# Edits to a nanobody directed at a hydrogenase maturation endopeptidase

The target was a HyaD/HybD family hydrogenase maturation endopeptidase from Gammaproteobacteria.

Target sequence: MSARAKSIAVVGIGNSLLTDDGAGIHTLERFAEGNTNDDVFCLDGGTVGLALLDRLSDLGGLVALDAMKLGLRPGTVTVLEGEAMDVHLRNQHGSVHEVGLSDLMDALRLRDDLPEKRALIGIEPEDMDWGTQPTMAVTAALPEAAECAHELIRNWRAEPRTGASQ

Starting nanobody, numbered sequentially along the chain: EVQLVESGGGLVQPGGSLTLSCAASGFTISGYPLAWYRQAPGKKRELVAGVFTSGNTYYMDSVKGRFTISRDNAKNSVYLQMNSLRAEDTAVYYCAAFLSGGSSTDYWGQGTLVTVSS

The two are predicted to dock like this:
Amino acid sequence: MSARAKSIAVVGIGNSLLTDDGAGIHTLERFAEGNTNDDVFCLDGGTVGLALLDRLSDLGGLVALDAMKLGLRPGTVTVLEGEAMDVHLRNQHGSVHEVGLSDLMDALRLRDDLPEKRALIGIEPEDMDWGTQPTMAVTAALPEAAECAHELIRNWRAEPRTGASQ
Amino acid sequence: EVQLVESGGGLVQPGGSLTLSCAASGFTISGYPLAWYRQAPGKKRELVAGVFTSGNTYYMDSVKGRFTISRDNAKNSVYLQMNSLRAEDTAVYYCAAFLSGGSSTDYWGQGTLVTVSS
Repeated sequence: MSARAKSIAVVGIGNSLLTDDGAGIHTLERFAEGNTNDDVFCLDGGTVGLALLDRLSDLGGLVALDAMKLGLRPGTVTVLEGEAMDVHLRNQHGSVHEVGLSDLMDALRLRDDLPEKRALIGIEPEDMDWGTQPTMAVTAALPEAAECAHELIRNWRAEPRTGASQ
Repeated sequence: EVQLVESGGGLVQPGGSLTLSCAASGFTISGYPLAWYRQAPGKKRELVAGVFTSGNTYYMDSVKGRFTISRDNAKNSVYLQMNSLRAEDTAVYYCAAFLSGGSSTDYWGQGTLVTVSS
């Protein structure tokens, strides 16, 4: 094996003081508890801005974790991979976080730093008021959302790059 | 026929100012990220500044505080105001638009030369 594996970033997004607005941060915490991979790092992205740009260069993959309001049942987990993520963010149907994430993804693309392996994992929120704990519906979804991130990363790392041997 | 045409380049003294313009035709810029890149002789092309559909902007570190990118959707144009110019800003400057809707199609102008020399 001569491939030089690049790091994978898992970025939690949101404000954990605003109940389900913090769903991405809570998912990140759950993901980190199960992460044994040295080349996968967790980043608290907060409400996301272009200040993160230099932290996210030269990645082999990017997973963003966030609350995602799609009009589904609260606690529904949705996975948008690759171009599906791009299209969702361009349509800007979601929260202020998704505007900031869209800007960040565009900036990465303009710098030729946008990883081919990318995904947004979102949990449908119920409540965005003041509170340090998510609702029961979102709390129940955290293990599923974190497992989706683990599965994506396992799948990405199981896809060897043919250029590694040439 | 998508086209980006840069103008406003020229010779300027160190410490001077210059405004670059990029007129777009064949598409409406309002829905797309826009950027200025530059390429100095013997160097790789580098991203100078970007403006996103949100209105937020990005600048490379060496130009922050000196350069300002802006867009005018009504004129279908993007601008780069360059102040406090230095010799190291000498380059061909390119306007670029990212027209992706899930595709990777980018459009570039032919470039405009900026020379900063005493």

All structures and effects on binding described here were computed predictions, not laboratory measurements.

(1) With the starting nanobody as the template, the first design had valine in place of Thr57, a CDR2 residue that grazed target Leu50. As far as predicted binding went, the edit was roughly neutral and was not kept. Valine made the same marginal contact, suggesting that the threonine hydroxyl contributed little.

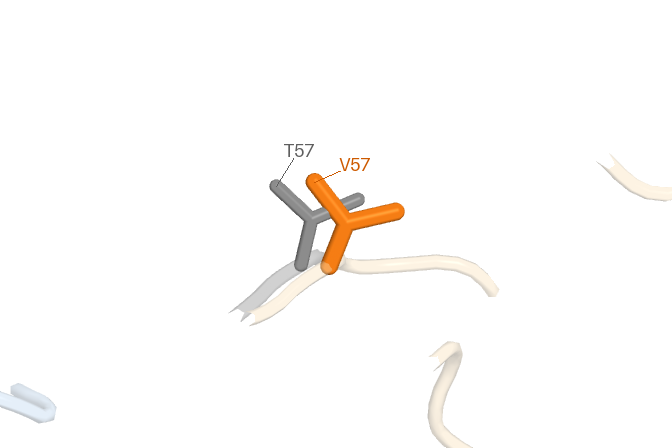
Valine in place of Thr57, with no target residue near enough to draw; close-ups show old side chains in gray, new ones in orange and target residues in blue. Here and below, any dashes link polar atoms that lie close in one sampled model; only those that persist from model to model count as bonds in the text.

(2) This design had threonine in place of Asn56, which hydrogen-bonded to target Asp103, and tyrosine in place of Phe98, which lay against target Arg109 and Leu110. Under these edits, predicted binding was worse, and the template stood. The complex could not be modelled reliably, and neither edit could be blamed alone.

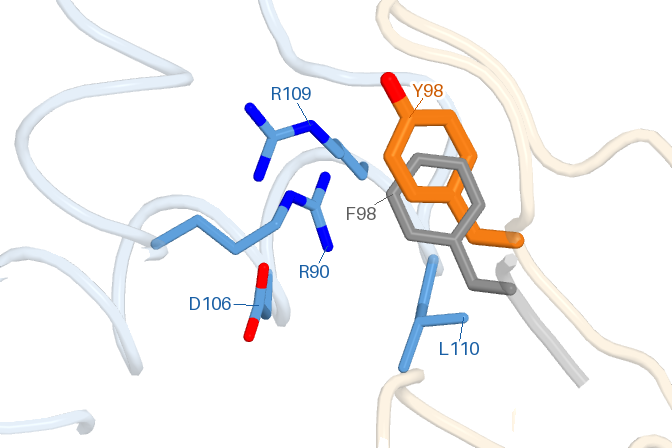
Tyrosine in place of Phe98, with target Arg90, Asp106, Arg109 and Leu110.

(3) CDR3 received aspartate in place of Ser103 and glycine in place of Ser104; both serines had brushed target Arg109. Once the edits were made, the modelled interaction remained about as strong, so neither was kept. Glycine still brushed Arg109, while the aspartate met target Glu83, where repulsion may have offset the added contact.

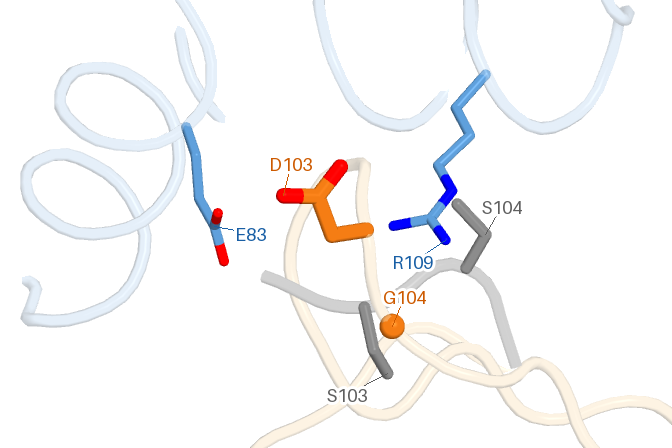
Aspartate and glycine in place of Ser103 and Ser104, with target Glu83 and Arg109.

(4) Tyrosine was put in place of Phe52, a CDR2 residue nestled among target Leu50, Asp103, Asp106, Ala107 and Leu110. The variant was predicted to bind far worse and was discarded. No dependable binding arrangement emerged; the added hydroxyl may have been hard to accommodate in this partly nonpolar site.

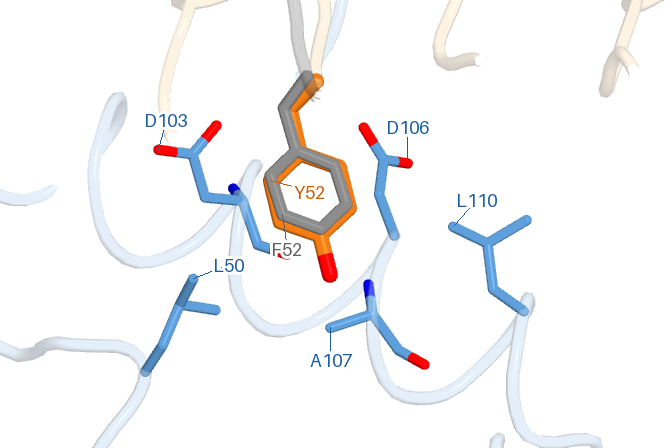
Tyrosine in place of Phe52, laid onto the template's pose, with target Leu50, Asp103, Asp106, Ala107 and Leu110.

(5) Tyrosine in place of Phe52 was then paired with arginine in place of Tyr58, which rested on target Leu53 and Arg111. In the computational screen, the pair was predicted to weaken binding greatly and was dropped. Neither residue could be placed with confidence. Because the tyrosine edit was damaging alone, the arginine's effect remained unknown.

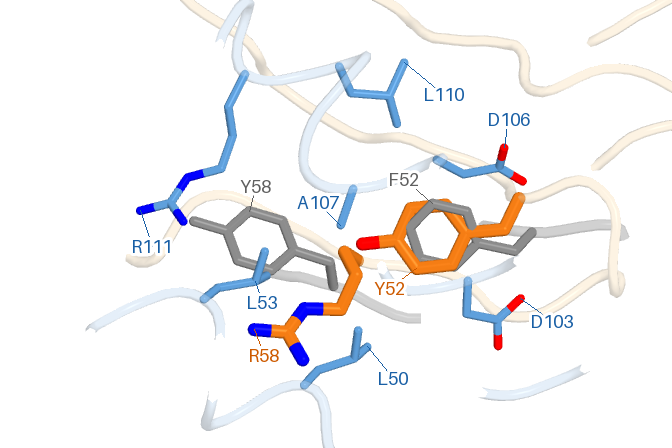
Tyrosine and arginine in place of Phe52 and Tyr58, with target residues including Leu50, Leu53 and Arg111.

(6) The next design had leucine in place of Phe98, the CDR3 residue against target Arg109 and Leu110. The predicted outcome for target engagement was an improvement, and this design became the template. Leucine kept both contacts and also reached target Asp106, suggesting that a smaller, branched hydrophobic group fitted better than a ring.

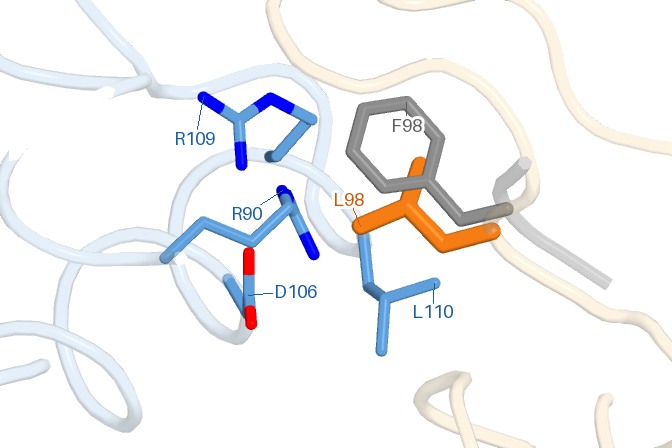
Leucine in place of Phe98, with target Arg90, Asp106, Arg109 and Leu110.

(7) CDR1 received valine in place of Pro33, which touched target Asp106. For predicted binding, the edit was highly beneficial and was carried forward. Valine contacted both Asp106 and target Leu110, while binder Ser100 and the Gly101 backbone gained hydrogen bonds to Asp106. It probably extended the nonpolar packing and helped CDR3 settle against the target helix.

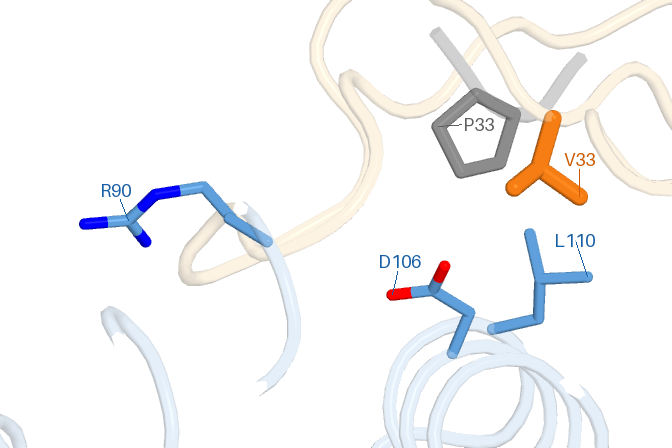
Valine in place of Pro33, with target Arg90, Asp106 and Leu110.

(8) Asparagine was put in place of Phe52, whose ring still spanned target Leu50, Asp103, Asp106, Ala107 and Leu110. Under this edit, computed binding was far worse, and phenylalanine stayed. Asparagine only skimmed Asp103, and binder Ser54 and Asn56 lost their hydrogen bonds to that residue. The ring apparently both filled the site and positioned its polar neighbours.

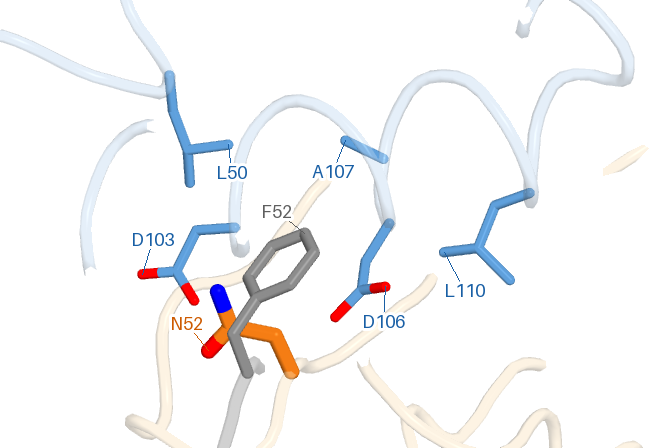
Asparagine in place of Phe52, with target Leu50, Asp103, Asp106, Ala107 and Leu110.

(9) This design had aspartate in place of Gly31, which lacked any persistent target contact, and isoleucine in place of Thr105, which grazed target Leu110. Once both were made, the predicted interaction was strengthened, and both entered the template. Aspartate found no steady partner, isoleucine still only grazed Leu110, and binder Tyr37 lost its packing against that leucine. These contacts did not explain the gain, and neither edit was tested alone.

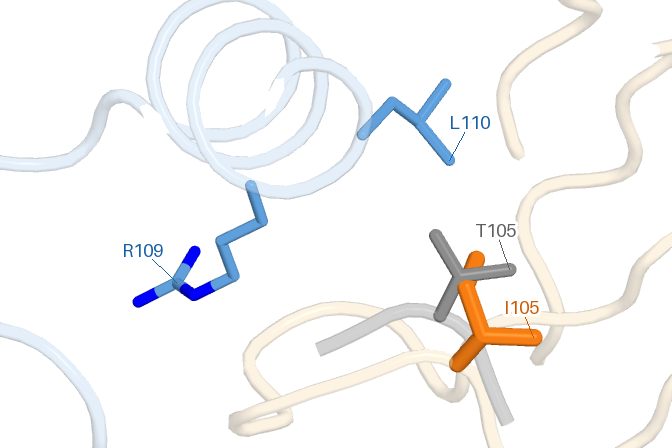
Isoleucine in place of Thr105, with target Arg109 and Leu110.

(10) Lysine was put in place of Leu98, which in this template lay against target Arg109 and Leu110. The variant was predicted to bind worse and was set aside. Lysine kept those contacts and formed a salt bridge with target Asp106, but its charge sat near Arg109. Repulsion and the cost of partly burying a charge may have outweighed the bridge.

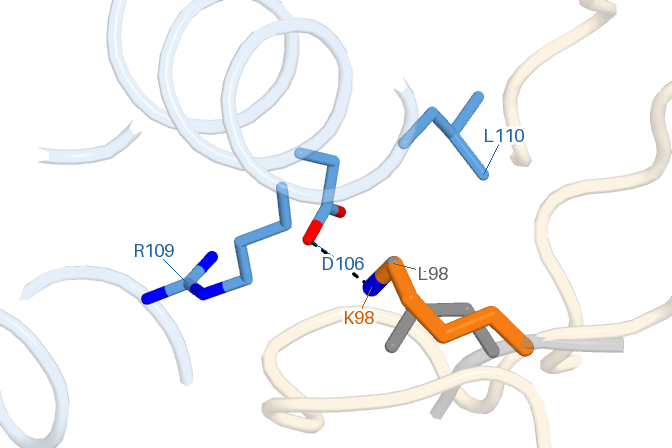
Lysine in place of Leu98, with target Asp106, Arg109 and Leu110.

(11) Valine in place of Thr57 was tried on the current template, where threonine still brushed target Leu50. The edit was predicted to leave binding essentially unchanged and was not adopted. Valine's contact was again slight, consistent with a peripheral position.

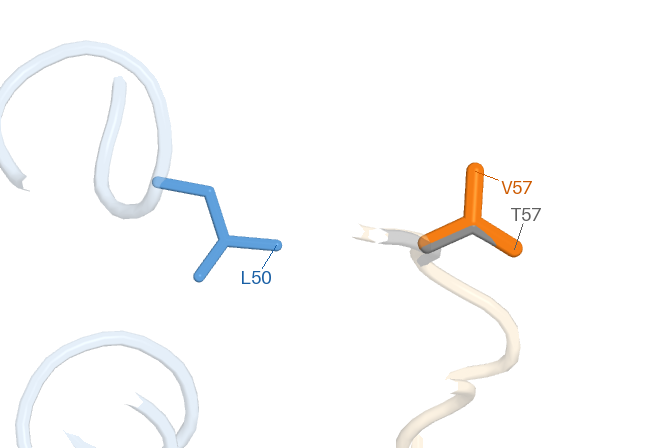
Valine in place of Thr57, with target Leu50.

(12) This design combined glycine in place of Leu98, which contacted target Arg109 and Leu110, with leucine in place of Gly102, whose backbone hydrogen-bonded to Arg109. The computed outcome for engagement was a large loss, and the template stood. The backbone bond survived, but Gly98 made no lasting contact. Lost packing was a plausible cause, although the edits were not separated.

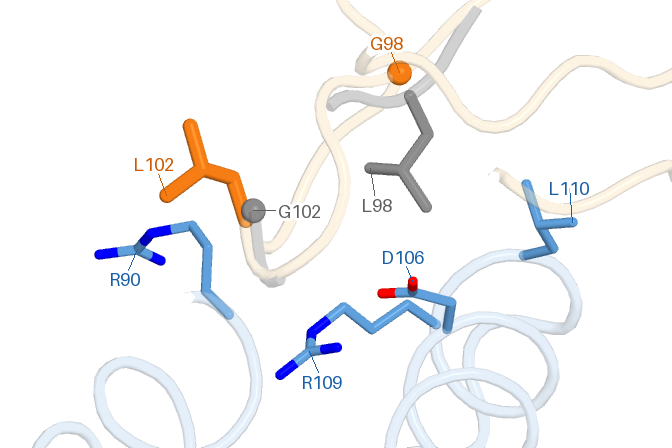
Glycine and leucine in place of Leu98 and Gly102, with target Arg90, Asp106, Arg109 and Leu110.

(13) Isoleucine was put in place of Asn56, a hydrogen-bond partner of target Asp103. As far as modelled binding went, the edit was detrimental and was rejected. Isoleucine leaned on target Leu50 but could not supply the hydrogen bond, which was apparently worth more than the new nonpolar contact.

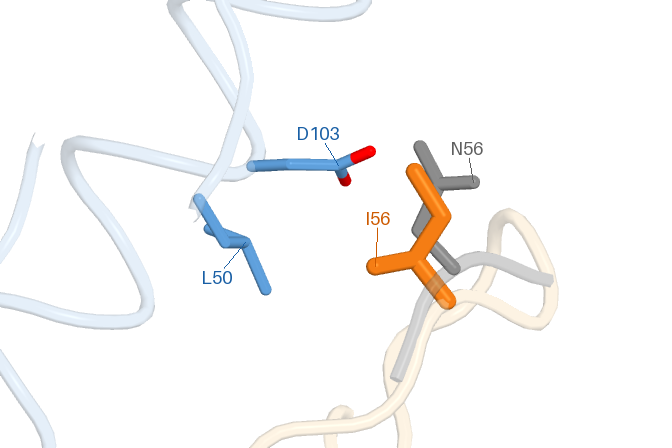
Isoleucine in place of Asn56, with target Leu50 and Asp103.

(14) CDR3 received asparagine in place of Ser100, which hydrogen-bonded to target Asp106. Under this edit, predicted binding was largely unaffected, and serine stayed. Asparagine kept that bond and added one to target Ser102, perhaps gaining little because the new bond merely replaced bonds to water.

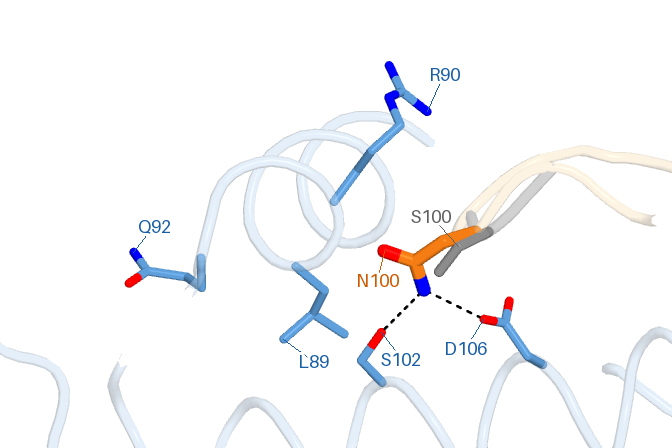
Asparagine in place of Ser100, with target residues including Arg90, Ser102 and Asp106.

(15) Tyrosine in place of Phe52, in its site between target Leu50 and Leu110, accompanied threonine in place of Ser54, which hydrogen-bonded to target Asp103. Once these edits were made, the predicted interaction was severely undermined, and both were discarded. Tyrosine retained the ring's contacts, while threonine kept the bond and added packing against Asp103. The contacts thus left the loss unexplained, though it matched the earlier result for tyrosine alone.

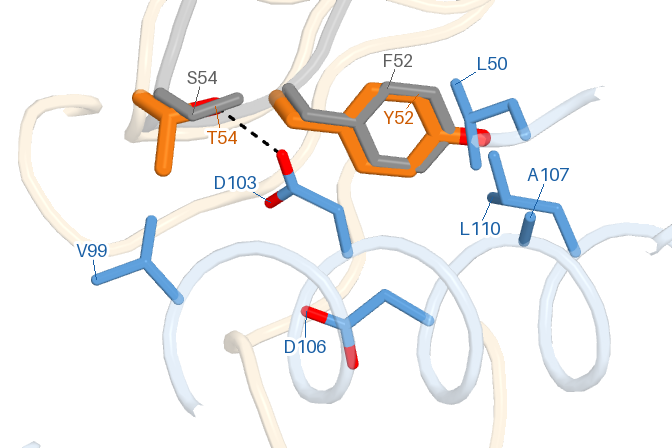
Tyrosine and threonine in place of Phe52 and Ser54, with target residues including Leu50, Asp103 and Leu110.

(16) Tryptophan was put in place of Leu98, beside target Arg109 and Leu110. The variant was predicted to bind far worse, so leucine remained. Tryptophan touched the same residues, but binder Val33 lost contact with Leu110 while binder Tyr58 gained contact with target Arg111. The bulky ring probably shifted how the nanobody sat.

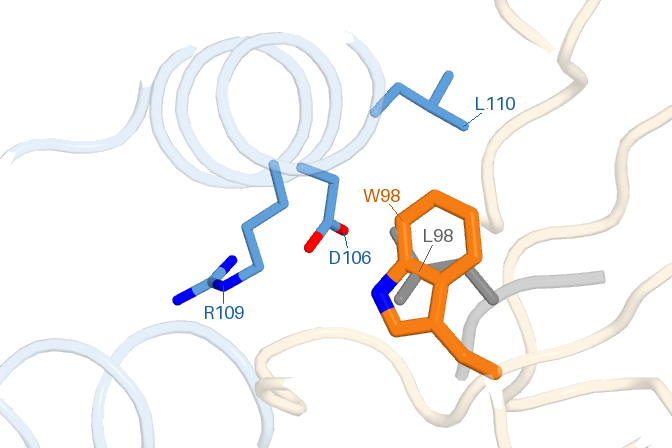
Tryptophan in place of Leu98, with target Asp106, Arg109 and Leu110.

(17) This design had tyrosine in place of Gly101, whose backbone hydrogen-bonded to target Arg90 and Asp106. In the computational screen, the edit was predicted to weaken binding and was not kept. Tyrosine lay against target Val87 and Arg90, but both backbone bonds disappeared, suggesting that they depended on a loop shape that glycine allowed.

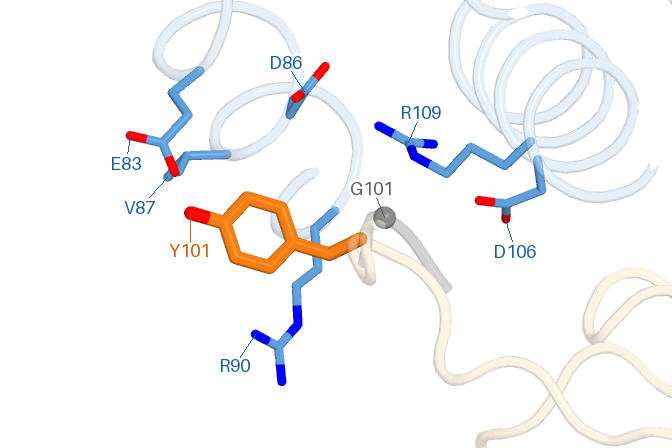
Tyrosine in place of Gly101, with target residues including Val87, Arg90 and Asp106.

The best design overall was the ninth, with aspartate in place of Gly31, valine in place of Pro33, leucine in place of Phe98 and isoleucine in place of Thr105. It was predicted to bind far better than the starting nanobody, and its interface was modelled with confidence.

Final sequence: EVQLVESGGGLVQPGGSLTLSCAASGFTISDYVLAWYRQAPGKKRELVAGVFTSGNTYYMDSVKGRFTISRDNAKNSVYLQMNSLRAEDTAVYYCAALLSGGSSIDYWGQGTLVTVSS

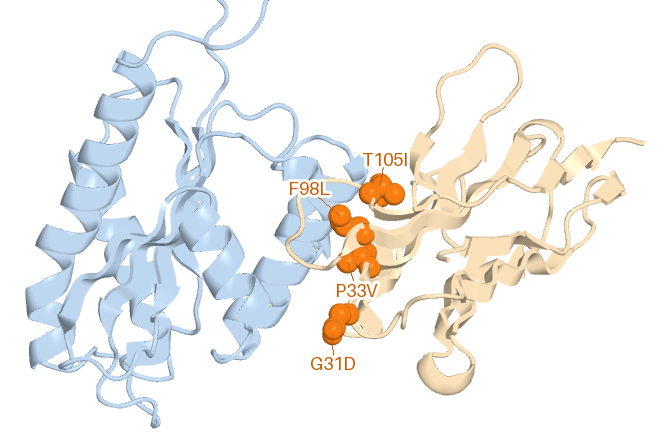
The whole final complex, with the target in pale blue, the binder in pale orange and side chains that differ from the start as orange spheres.

Taken together, the predictions favored a binder that surrounded Leu110, on the target's helical face, with closely fitting nonpolar groups. Phenylalanine was preferred at binder position 52, valine over proline at 33, and a medium-sized aliphatic side chain, leucine, at 98. Framework Ala35 and Leu47 completed this cluster, while binder Tyr37 hydrogen-bonded to the Leu110 backbone and binder Tyr58 covered target Leu53; none of these four was edited alone.

Around that core, the predictions favored small hydrogen-bonding side chains: Ser54 and Asn56 for target Asp103, and serine or asparagine at position 100 for target Asp106. Binder Gly101 offered its backbone to target Arg90 and Asp106, as Gly102 did to target Arg109. Binder Asp31 and Ile105 were favored as a pair, for reasons that remained unclear.

The choices to avoid, on these predictions, were tyrosine or asparagine at binder position 52, a purely nonpolar residue such as isoleucine at 56, a bulky residue such as tyrosine at 101, and aromatic rings, lysine or probably glycine at 98. New contacts did not improve predicted binding when they cost an existing hydrogen bond or brought like charges together.